# Mutating an antibody against a DUF7793 protein

The surface covered by the starting antibody spanned helices, a loop and a strand, with charged side chains lying among nonpolar ones. It belonged to a DUF7793 domain-containing protein from Flavobacteriales, whose sequence here may represent a single domain. All structures and binding effects below were inferred by computation, and none was observed experimentally.

Target: MIKRELYSASITFDSNQILLVTFKDKVDVDLVEMIKLVDVSLEIVNNTPFYLIVDARNILGNINHEARDYITKHEAYSKLNIAQAIIVNNMPIKILANFYIKFYAQPNPVRMFSDFEEGREWLMSQ

Starting antibody: VH: EVQLVQSGAEVKKPGASVKVSCKASGYSFKYSTIYWVRQAPGQGLEWIGEIEADLLETNFNEKFKSRATLTVDTSTSTAYLELSSLRSEDTAVYYCARGKLLLYWGQGTLVTVSS VL: DIQMTQSPSSLSASVGDRVTITCKASQNIKFYLAWFQQKPGKAPKGLIRSADLLLSGVPSRFSGSGSGTDFTLTISSLQPEDFATYYCQQSYSSSLTFGQGTKVEIK

The predicted pose of the binder on its target:
Amino acid sequence: MIKRELYSASITFDSNQILLVTFKDKVDVDLVEMIKLVDVSLEIVNNTPFYLIVDARNILGNINHEARDYITKHEAYSKLNIAQAIIVNNMPIKILANFYIKFYAQPNPVRMFSDFEEGREWLMSQ
Amino acid sequence: EVQLVQSGAEVKKPGASVKVSCKASGYSFKYSTIYWVRQAPGQGLEWIGEIEADLLETNFNEKFKSRATLTVDTSTSTAYLELSSLRSEDTAVYYCARGKLLLYWGQGTLVTVSS
Amino acid sequence: DIQMTQSPSSLSASVGDRVTITCKASQNIKFYLAWFQQKPGKAPKGLIRSADLLLSGVPSRFSGSGSGTDFTLTISSLQPEDFATYYCQQSYSSSLTFGQGTKVEIK
């Protein structure tokens, strides 16, 4: 398992090819921070395809529009990403965000969950 | 190991319906998406549609949307394709496959539609 | 729907030959293209995802290239077990489409 710590998140990559991004409490993620997150993630995976878990349960701030746009349009990242599970605290937010994800979605599978283990199980079915 | 086992060959008359089953094993069926693809004799591959096993959401090739029904039975880990109003041009091998990458395929089910 | 056009529809080659198959999409699909191999009486088998990413267990003589609308599958040294029909497939849209296939025969 490889681990890196950033201002906004802890990033790990394991032997099951799971890239786990765990956002820290009370952070705001702007474009500059997202560029760092993507660069570190690509370094860690080293051209290995990956399943992505984004654990956003602790985040009270927001990933702003420019940051989301950057990562969803990032070709090298998208090419290696097999599927993505996003873990959030609240079912109403999950419903709204699933609609929102379809609006910005890449062709690869993306789904939101309130339960980490359900998200992981879904990912491993992809 | 991941396996998809399909029902046996079918012979049908024009206007009838056929229901092909696809039983999954070796993985969690609950979160799977099952894709259906057919291949007429001597022809290429044609996507029919897919179904998400847990959400029961479907997506269809427009060509089949009015005649195809996709269902699942999670208690038996089985997906079903039903195709109605059969025509001779529906004669094909029907495949199920798992996941958008289509890495795991059933063995195929020959459906013959003859007058 | 995004149309996928393969060339050639068939070819004959000898063991050891370099074989090239092309696939053209009717619109920009970025890198969302896969290649499949199918032998008679068998289900298709995946070879390549994302235009050039070789799937696990696939021999390294297979490679893919291209992006946007023009894609190529290459077999660097054809083997007896490579006689099959090859299909490209786009997953850029929610409506999946396959090329019409390229049959590779020995001779």

Residues are numbered sequentially along each chain, without a standard antibody scheme. Antibody residues carry the label VH or VL, and unlabelled residues belong to the target.

At the outset, VH lay against E121, W122 and S125 in a helix near the target's C terminus, and formed salt bridges with R111 on a strand. VL covered S78 and K79 in another helix, and both chains met at the loop residue P107. Each trial was made on, and compared with, the best design so far, called the baseline.

## Trial 1: VL L to I at position 53

VL L53, in CDR-L2, rested against K79. Changing it to isoleucine, which moves the side chain's branch closer to the backbone, was predicted to be harmless but brought no clear benefit.

The isoleucine reached L80 as well as K79, and VH R98 gained a hydrogen bond to the M124 backbone, but VL Y92 lost contact with P107. These gains and losses may have cancelled. The starting design remained the baseline.

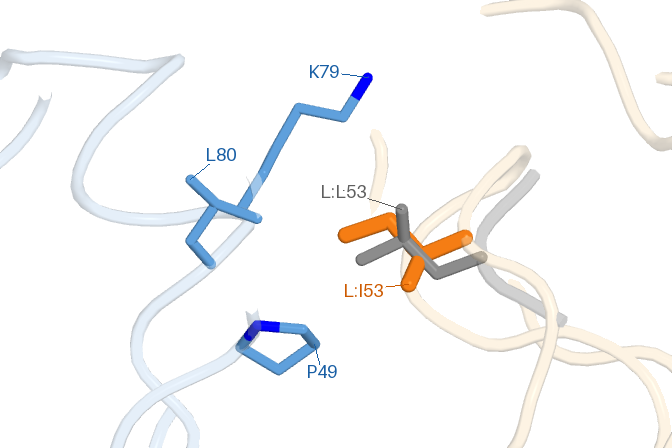
VL L to I at position 53 is shown near P49, K79 and L80, with the old side chain gray, the new one orange and target residues blue. Here and below, any dashes link polar atoms that lie close in one sampled model; a bond that most other predictions lack is treated as absent in the text.

## Trial 2: VH S to R at position 28 and VL R to D at position 49

VH S28, in CDR-H1, lay against E121 and hydrogen-bonded to it. VL R49, a framework residue, only grazed P49 and the stretch from K79 to I82. With arginine and aspartate in their respective places, predicted affinity decreased, and the pair was dropped.

VH R28 formed a salt bridge with E121, but VL D49 made no lasting contact, and VH R98 no longer rested against S125. An aspartate may be poorly suited to the largely nonpolar patch around P49, although neither mutation was tested alone.

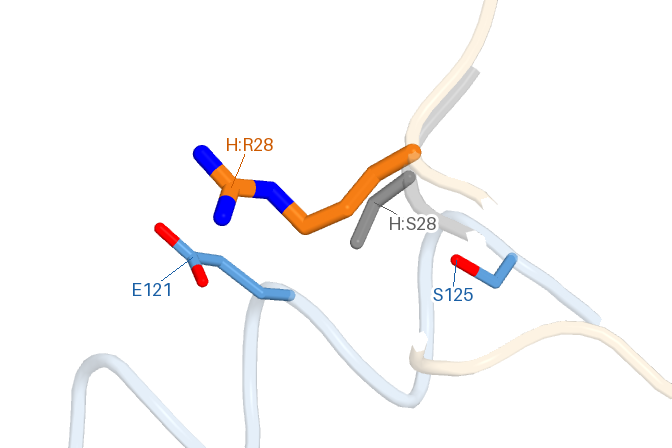
VH S to R at position 28 is shown with E121 and S125.

## Trial 3: VH L to V at position 55

VH L55, in CDR-H2, leaned on R111. Shortening it to valine left predicted affinity essentially unchanged.

The valine hardly reached R111, while VH R98 picked up a hydrogen bond to the M124 backbone. Either the leucine's contact was worth little or the new bond made up for it. The baseline kept its leucine.

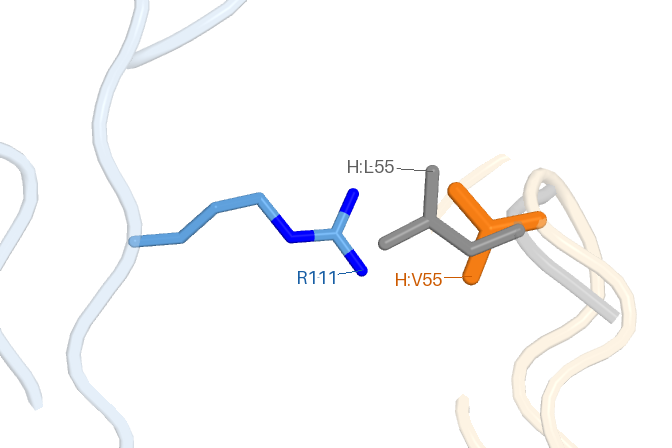
VH L to V at position 55 is shown with R111.

## Trial 4: VH E to I at position 52 and VL R to M at position 49

VH E52, in CDR-H2, formed a salt bridge with R111, while VL R49 skimmed P49 and its neighbours. Replacing these charged residues with isoleucine and methionine increased predicted affinity, and both mutations entered the baseline.

VH I52 only brushed R111, whereas VL M49 settled against P49. Elsewhere, VH Y31 gained contact with F113 and a hydrogen bond to E118, VH Y27 met S125, and VL Y92 lost P107. Charged groups pay a price for shedding water at an interface, so removing them may have allowed a better fit. This trial could not divide the credit between the two mutations.

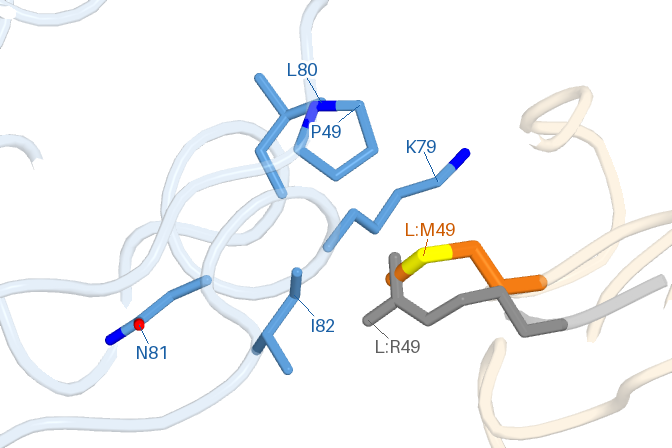
VL R to M at position 49 is shown with P49, K79, L80, N81 and I82.

## Trial 5: VH Y to N at position 31

VH Y31, in CDR-H1, touched R111, F113, E118, E121 and W122. It also hydrogen-bonded to E118 and made a backbone hydrogen bond with S125. An asparagine here was predicted to be very harmful.

The smaller residue kept only the W122 contact, with a backbone hydrogen bond now to Q126, and nearby VH S28 lost its hold on E121. Tyrosine probably suited this site because its broad ring covered nonpolar surface while its hydroxyl could reach an acidic partner. It stayed in the baseline.

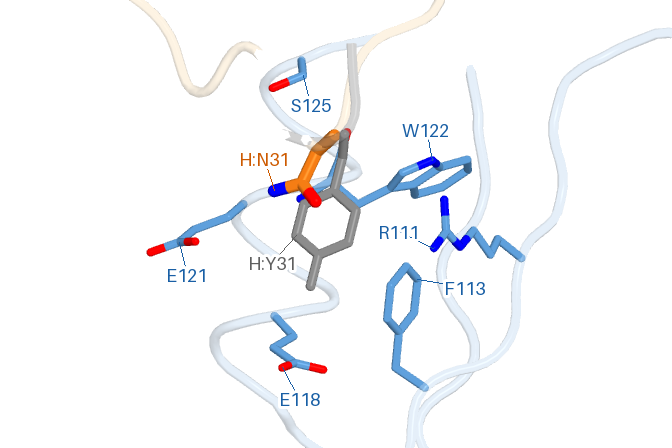
VH Y to N at position 31 is shown with R111, F113, E118, E121, W122 and S125.

## Trial 6: VL L to I at position 53

In the current baseline, VL L53 touched both K79 and L80. Isoleucine was tried again, and this time it was predicted to be helpful and was carried forward.

VL I53 kept both contacts and added P49, the residue that VL M49 also touched. The two side chains may have covered this nonpolar patch better together, although the baseline had also changed in VH since trial 1. A mutation with no effect in one background can matter in another.

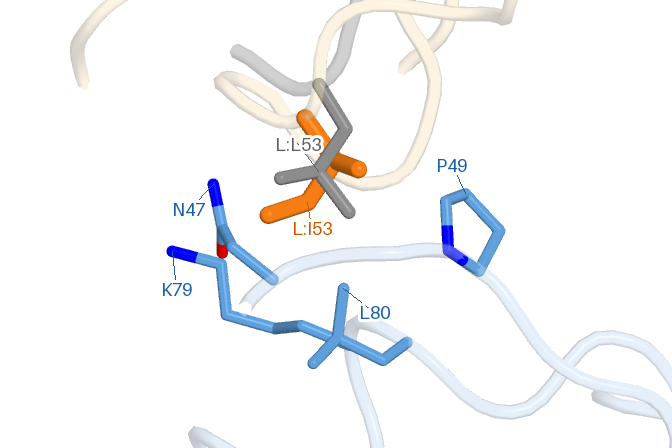
VL L to I at position 53 is shown with N47, P49, K79 and L80.

## Trial 7: VH N to F at position 59

VH N59, in CDR-H2, had no consistent contact with the target. When it became phenylalanine, predicted affinity increased, giving a new baseline.

The ring lay against Y104. VH E50 also came to touch and hydrogen-bond to Y104, and VH I52 met Y100. In exchange, VH S28 lost its hydrogen bond to E121, and VH Y31 lost R111. The likely gain came from covering the target's tyrosines, with the new ring helping to draw CDR-H2 against them.

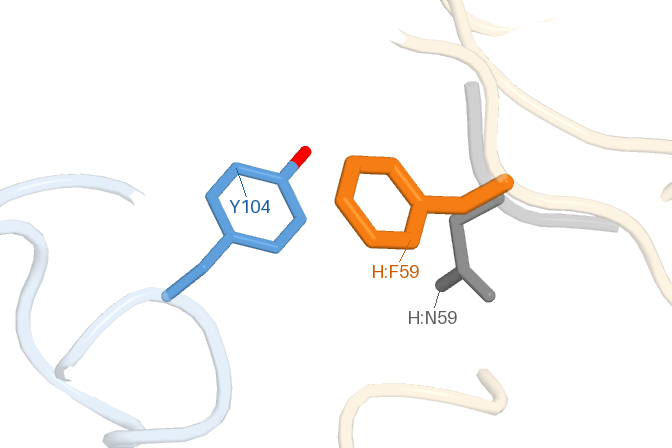
VH N to F at position 59 is shown with Y104, with the old binder laid onto the new pose.

## Trial 8: VL S to N at position 91

VL S91, in CDR-L3, had only a marginal contact with P107. Asparagine made no appreciable difference to predicted affinity and was not kept.

It remained just as marginal to P107, suggesting that neither polar side chain contributed much.

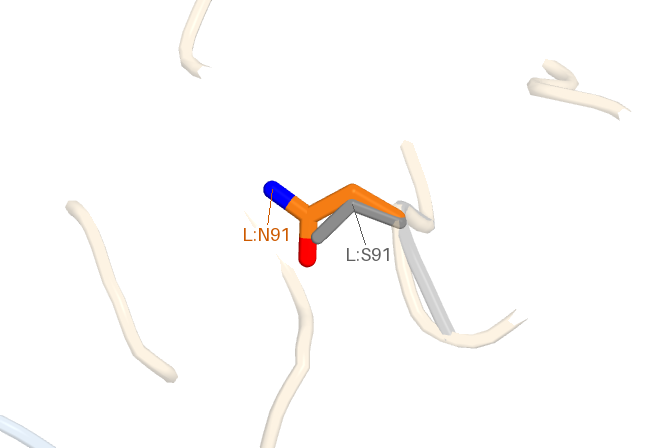
VL S to N at position 91 is shown, with no target residue close enough to be drawn.

## Trial 9: VH I to E at position 52

By now VH I52 nestled against Y100 and Y104. Restoring the original glutamate was predicted to be harmful, so isoleucine stayed.

The salt bridge with R111 returned, as did the hydrogen bond from VH S28 to E121. However, position 52 left both tyrosines, VH E50 lost its contact and hydrogen bond with Y104, and VH L55 lost I101. This single mutation showed that the predictions preferred isoleucine here in this background, probably because the nonpolar fit was worth more than the charge pair.

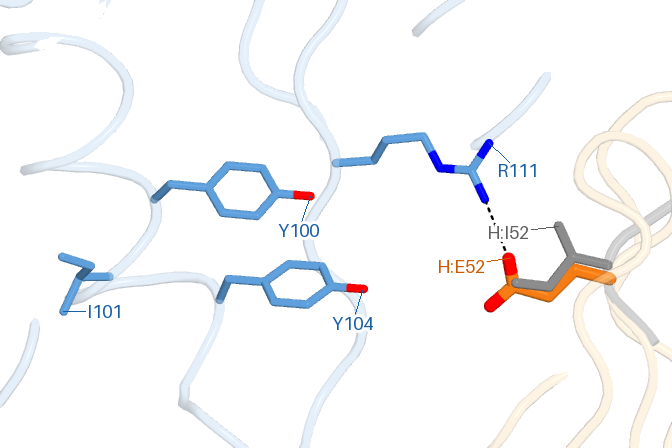
VH I to E at position 52 is shown with Y100, I101, Y104 and R111.

## Trial 10: VH L to F at position 55

VH L55 now contacted A97, I101 and R111. Enlarging it to phenylalanine had little effect on predicted affinity.

The ring kept those partners and added Y100, but VH E57 lost I101, so the extra bulk may simply have traded one contact for another. Together with the earlier valine, this suggested some tolerance for size at this position. Leucine was retained.

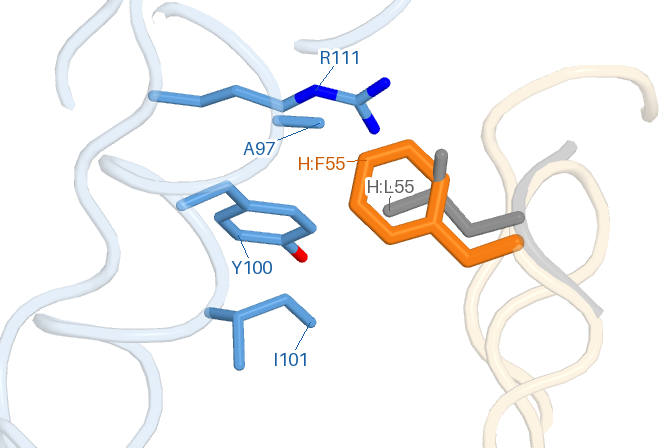
VH L to F at position 55 is shown with A97, Y100, I101 and R111.

## Trial 11: VH K to R at position 100

VH K100, in CDR-H3, lay along P107 and P109 and hydrogen-bonded to the backbone of Q106 and P107. Arginine was predicted to be harmless, though no improvement, and the baseline stood.

It kept both proline contacts and bonded to the backbone of Y104 and Q106 instead, while VL S94 met A105. Either long, positive side chain seemed able to serve this loop's carbonyl groups.

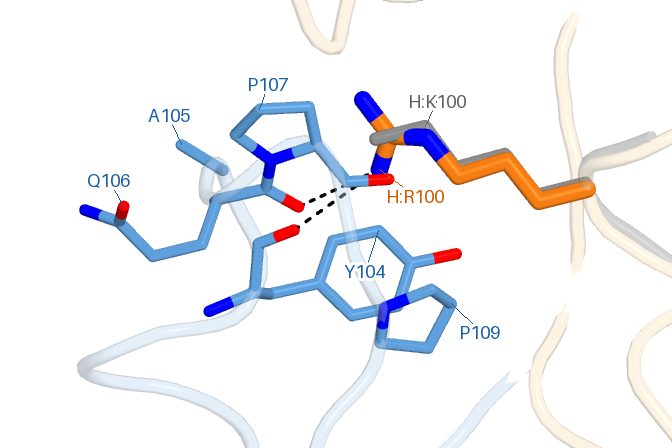
VH K to R at position 100 is shown with Y104, A105, Q106, P107 and P109.

## Trial 12: VH E to T at position 57

VH E57, in CDR-H2, touched I101. Predicted affinity held steady with threonine, which was not adopted.

Threonine preserved that contact, and VH Y35 gained a hydrogen bond to Y104 without evident benefit. The glutamate's charge was apparently dispensable.

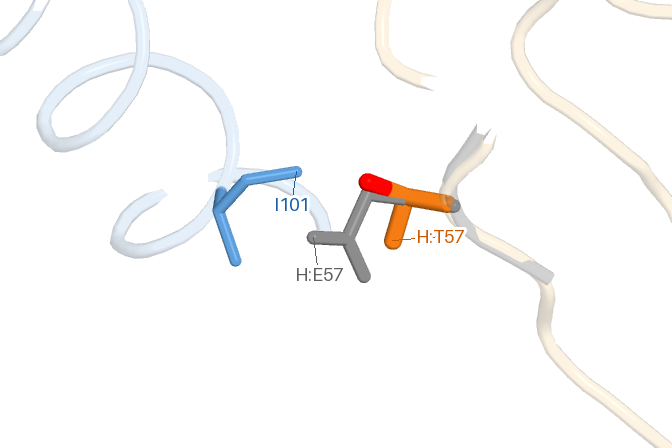
VH E to T at position 57 is shown with I101.

## Trial 13: VH S to P at position 28

VH S28 still sat against E121, though without its earlier hydrogen bond. The change to proline was predicted to be neutral, and serine remained.

Proline touched M124 as well as E121. The loop seemed to accept the rigid residue, but the added contact was perhaps too peripheral to matter.

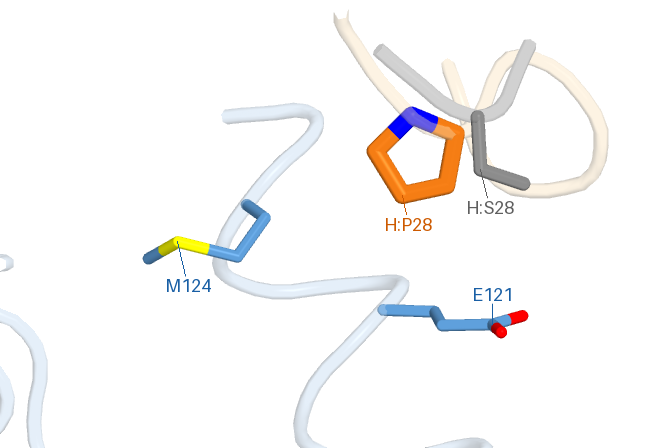
VH S to P at position 28 is shown with E121 and M124.

## Trial 14: VH Y to R at position 31 and VH I to V at position 52

VH Y31 touched F113, E118, E121 and W122, with hydrogen bonds to E118 and S125, while VH I52 lay against Y100 and Y104. Introducing arginine and valine together decreased predicted affinity, and neither was kept.

VH R31 touched W122 and formed a salt bridge with E118, but lost F113 and E121 and came close to the like charge of R111. VH V52 left the tyrosines and only grazed K102 and R111. VH E50 again lost Y104, and VH L55 lost I101. Charge repulsion and the loss of nonpolar contact were both plausible causes, and the trial did not separate them.

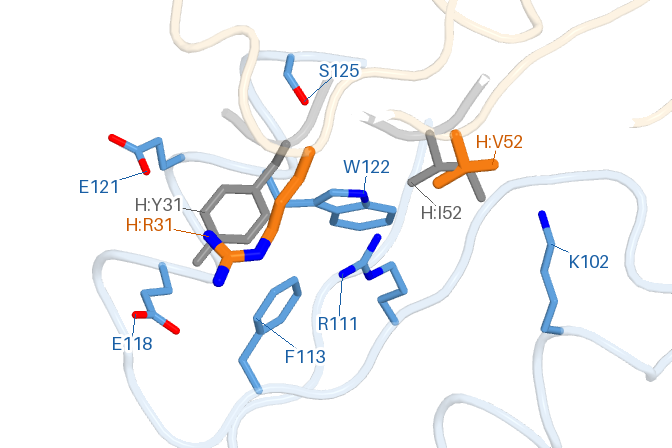
VH Y to R at position 31 and I to V at position 52 are shown with K102, R111, F113, E118, E121, W122 and S125.

## The resulting design

The best design was the baseline set in trial 7. In VH it carried E to I at position 52 and N to F at position 59. In VL it carried R to M at position 49 and L to I at position 53. Its predicted affinity had increased greatly over the start, and its interface was modelled with confidence.

Final antibody: VH: EVQLVQSGAEVKKPGASVKVSCKASGYSFKYSTIYWVRQAPGQGLEWIGEIIADLLETFFNEKFKSRATLTVDTSTSTAYLELSSLRSEDTAVYYCARGKLLLYWGQGTLVTVSS VL: DIQMTQSPSSLSASVGDRVTITCKASQNIKFYLAWFQQKPGKAPKGLIMSADILLSGVPSRFSGSGSGTDFTLTISSLQPEDFATYYCQQSYSSSLTFGQGTKVEIK

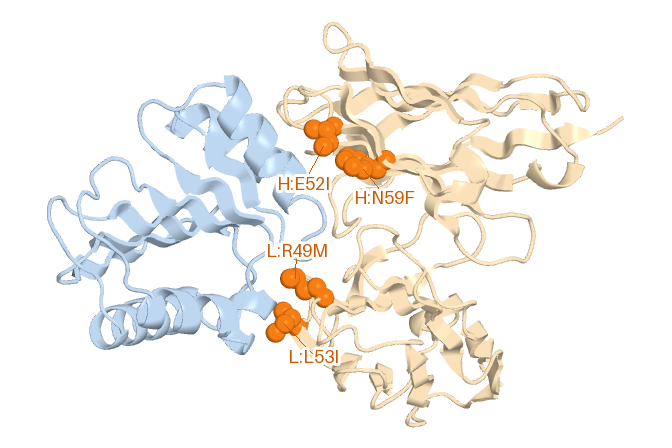
The whole final complex is shown with the target pale blue, the binder pale orange and the side chains that differ from the start as orange spheres.

## What this target wanted from a binder

The predictions favored good coverage of three patches. The site around F113, E118 and W122 suited tyrosine at VH 31, with its ring and hydroxyl. Y100 and Y104 suited isoleucine at VH 52 and an aromatic ring at VH 59, supported by a hydrogen bond from VH E50. The patch at P49, K79 and L80 suited isoleucine at VL 53 alongside methionine at VL 49, although the methionine was never tested alone.

Polar contacts completed the modelled interface. A long, positive residue at VH 100 bonded to the loop backbone around Q106. Salt bridges joined VH D54 to R111 and VL D52 to K79, and VH R98 bonded to the backbone of M124 and S125, though none of these three positions was varied. The single mutations tried at VH 28, 55 and 57 and at VL 91 made little difference.

The predictions argued against a small polar residue at VH 31 and against glutamate at VH 52. They also disfavored two pairs: arginine at VH 28 with aspartate at VL 49, and arginine at VH 31 with valine at VH 52. Every variant that gained a salt bridge lost other contacts and had lower predicted affinity, so the models favored preserving the close fit over adding a charge pair.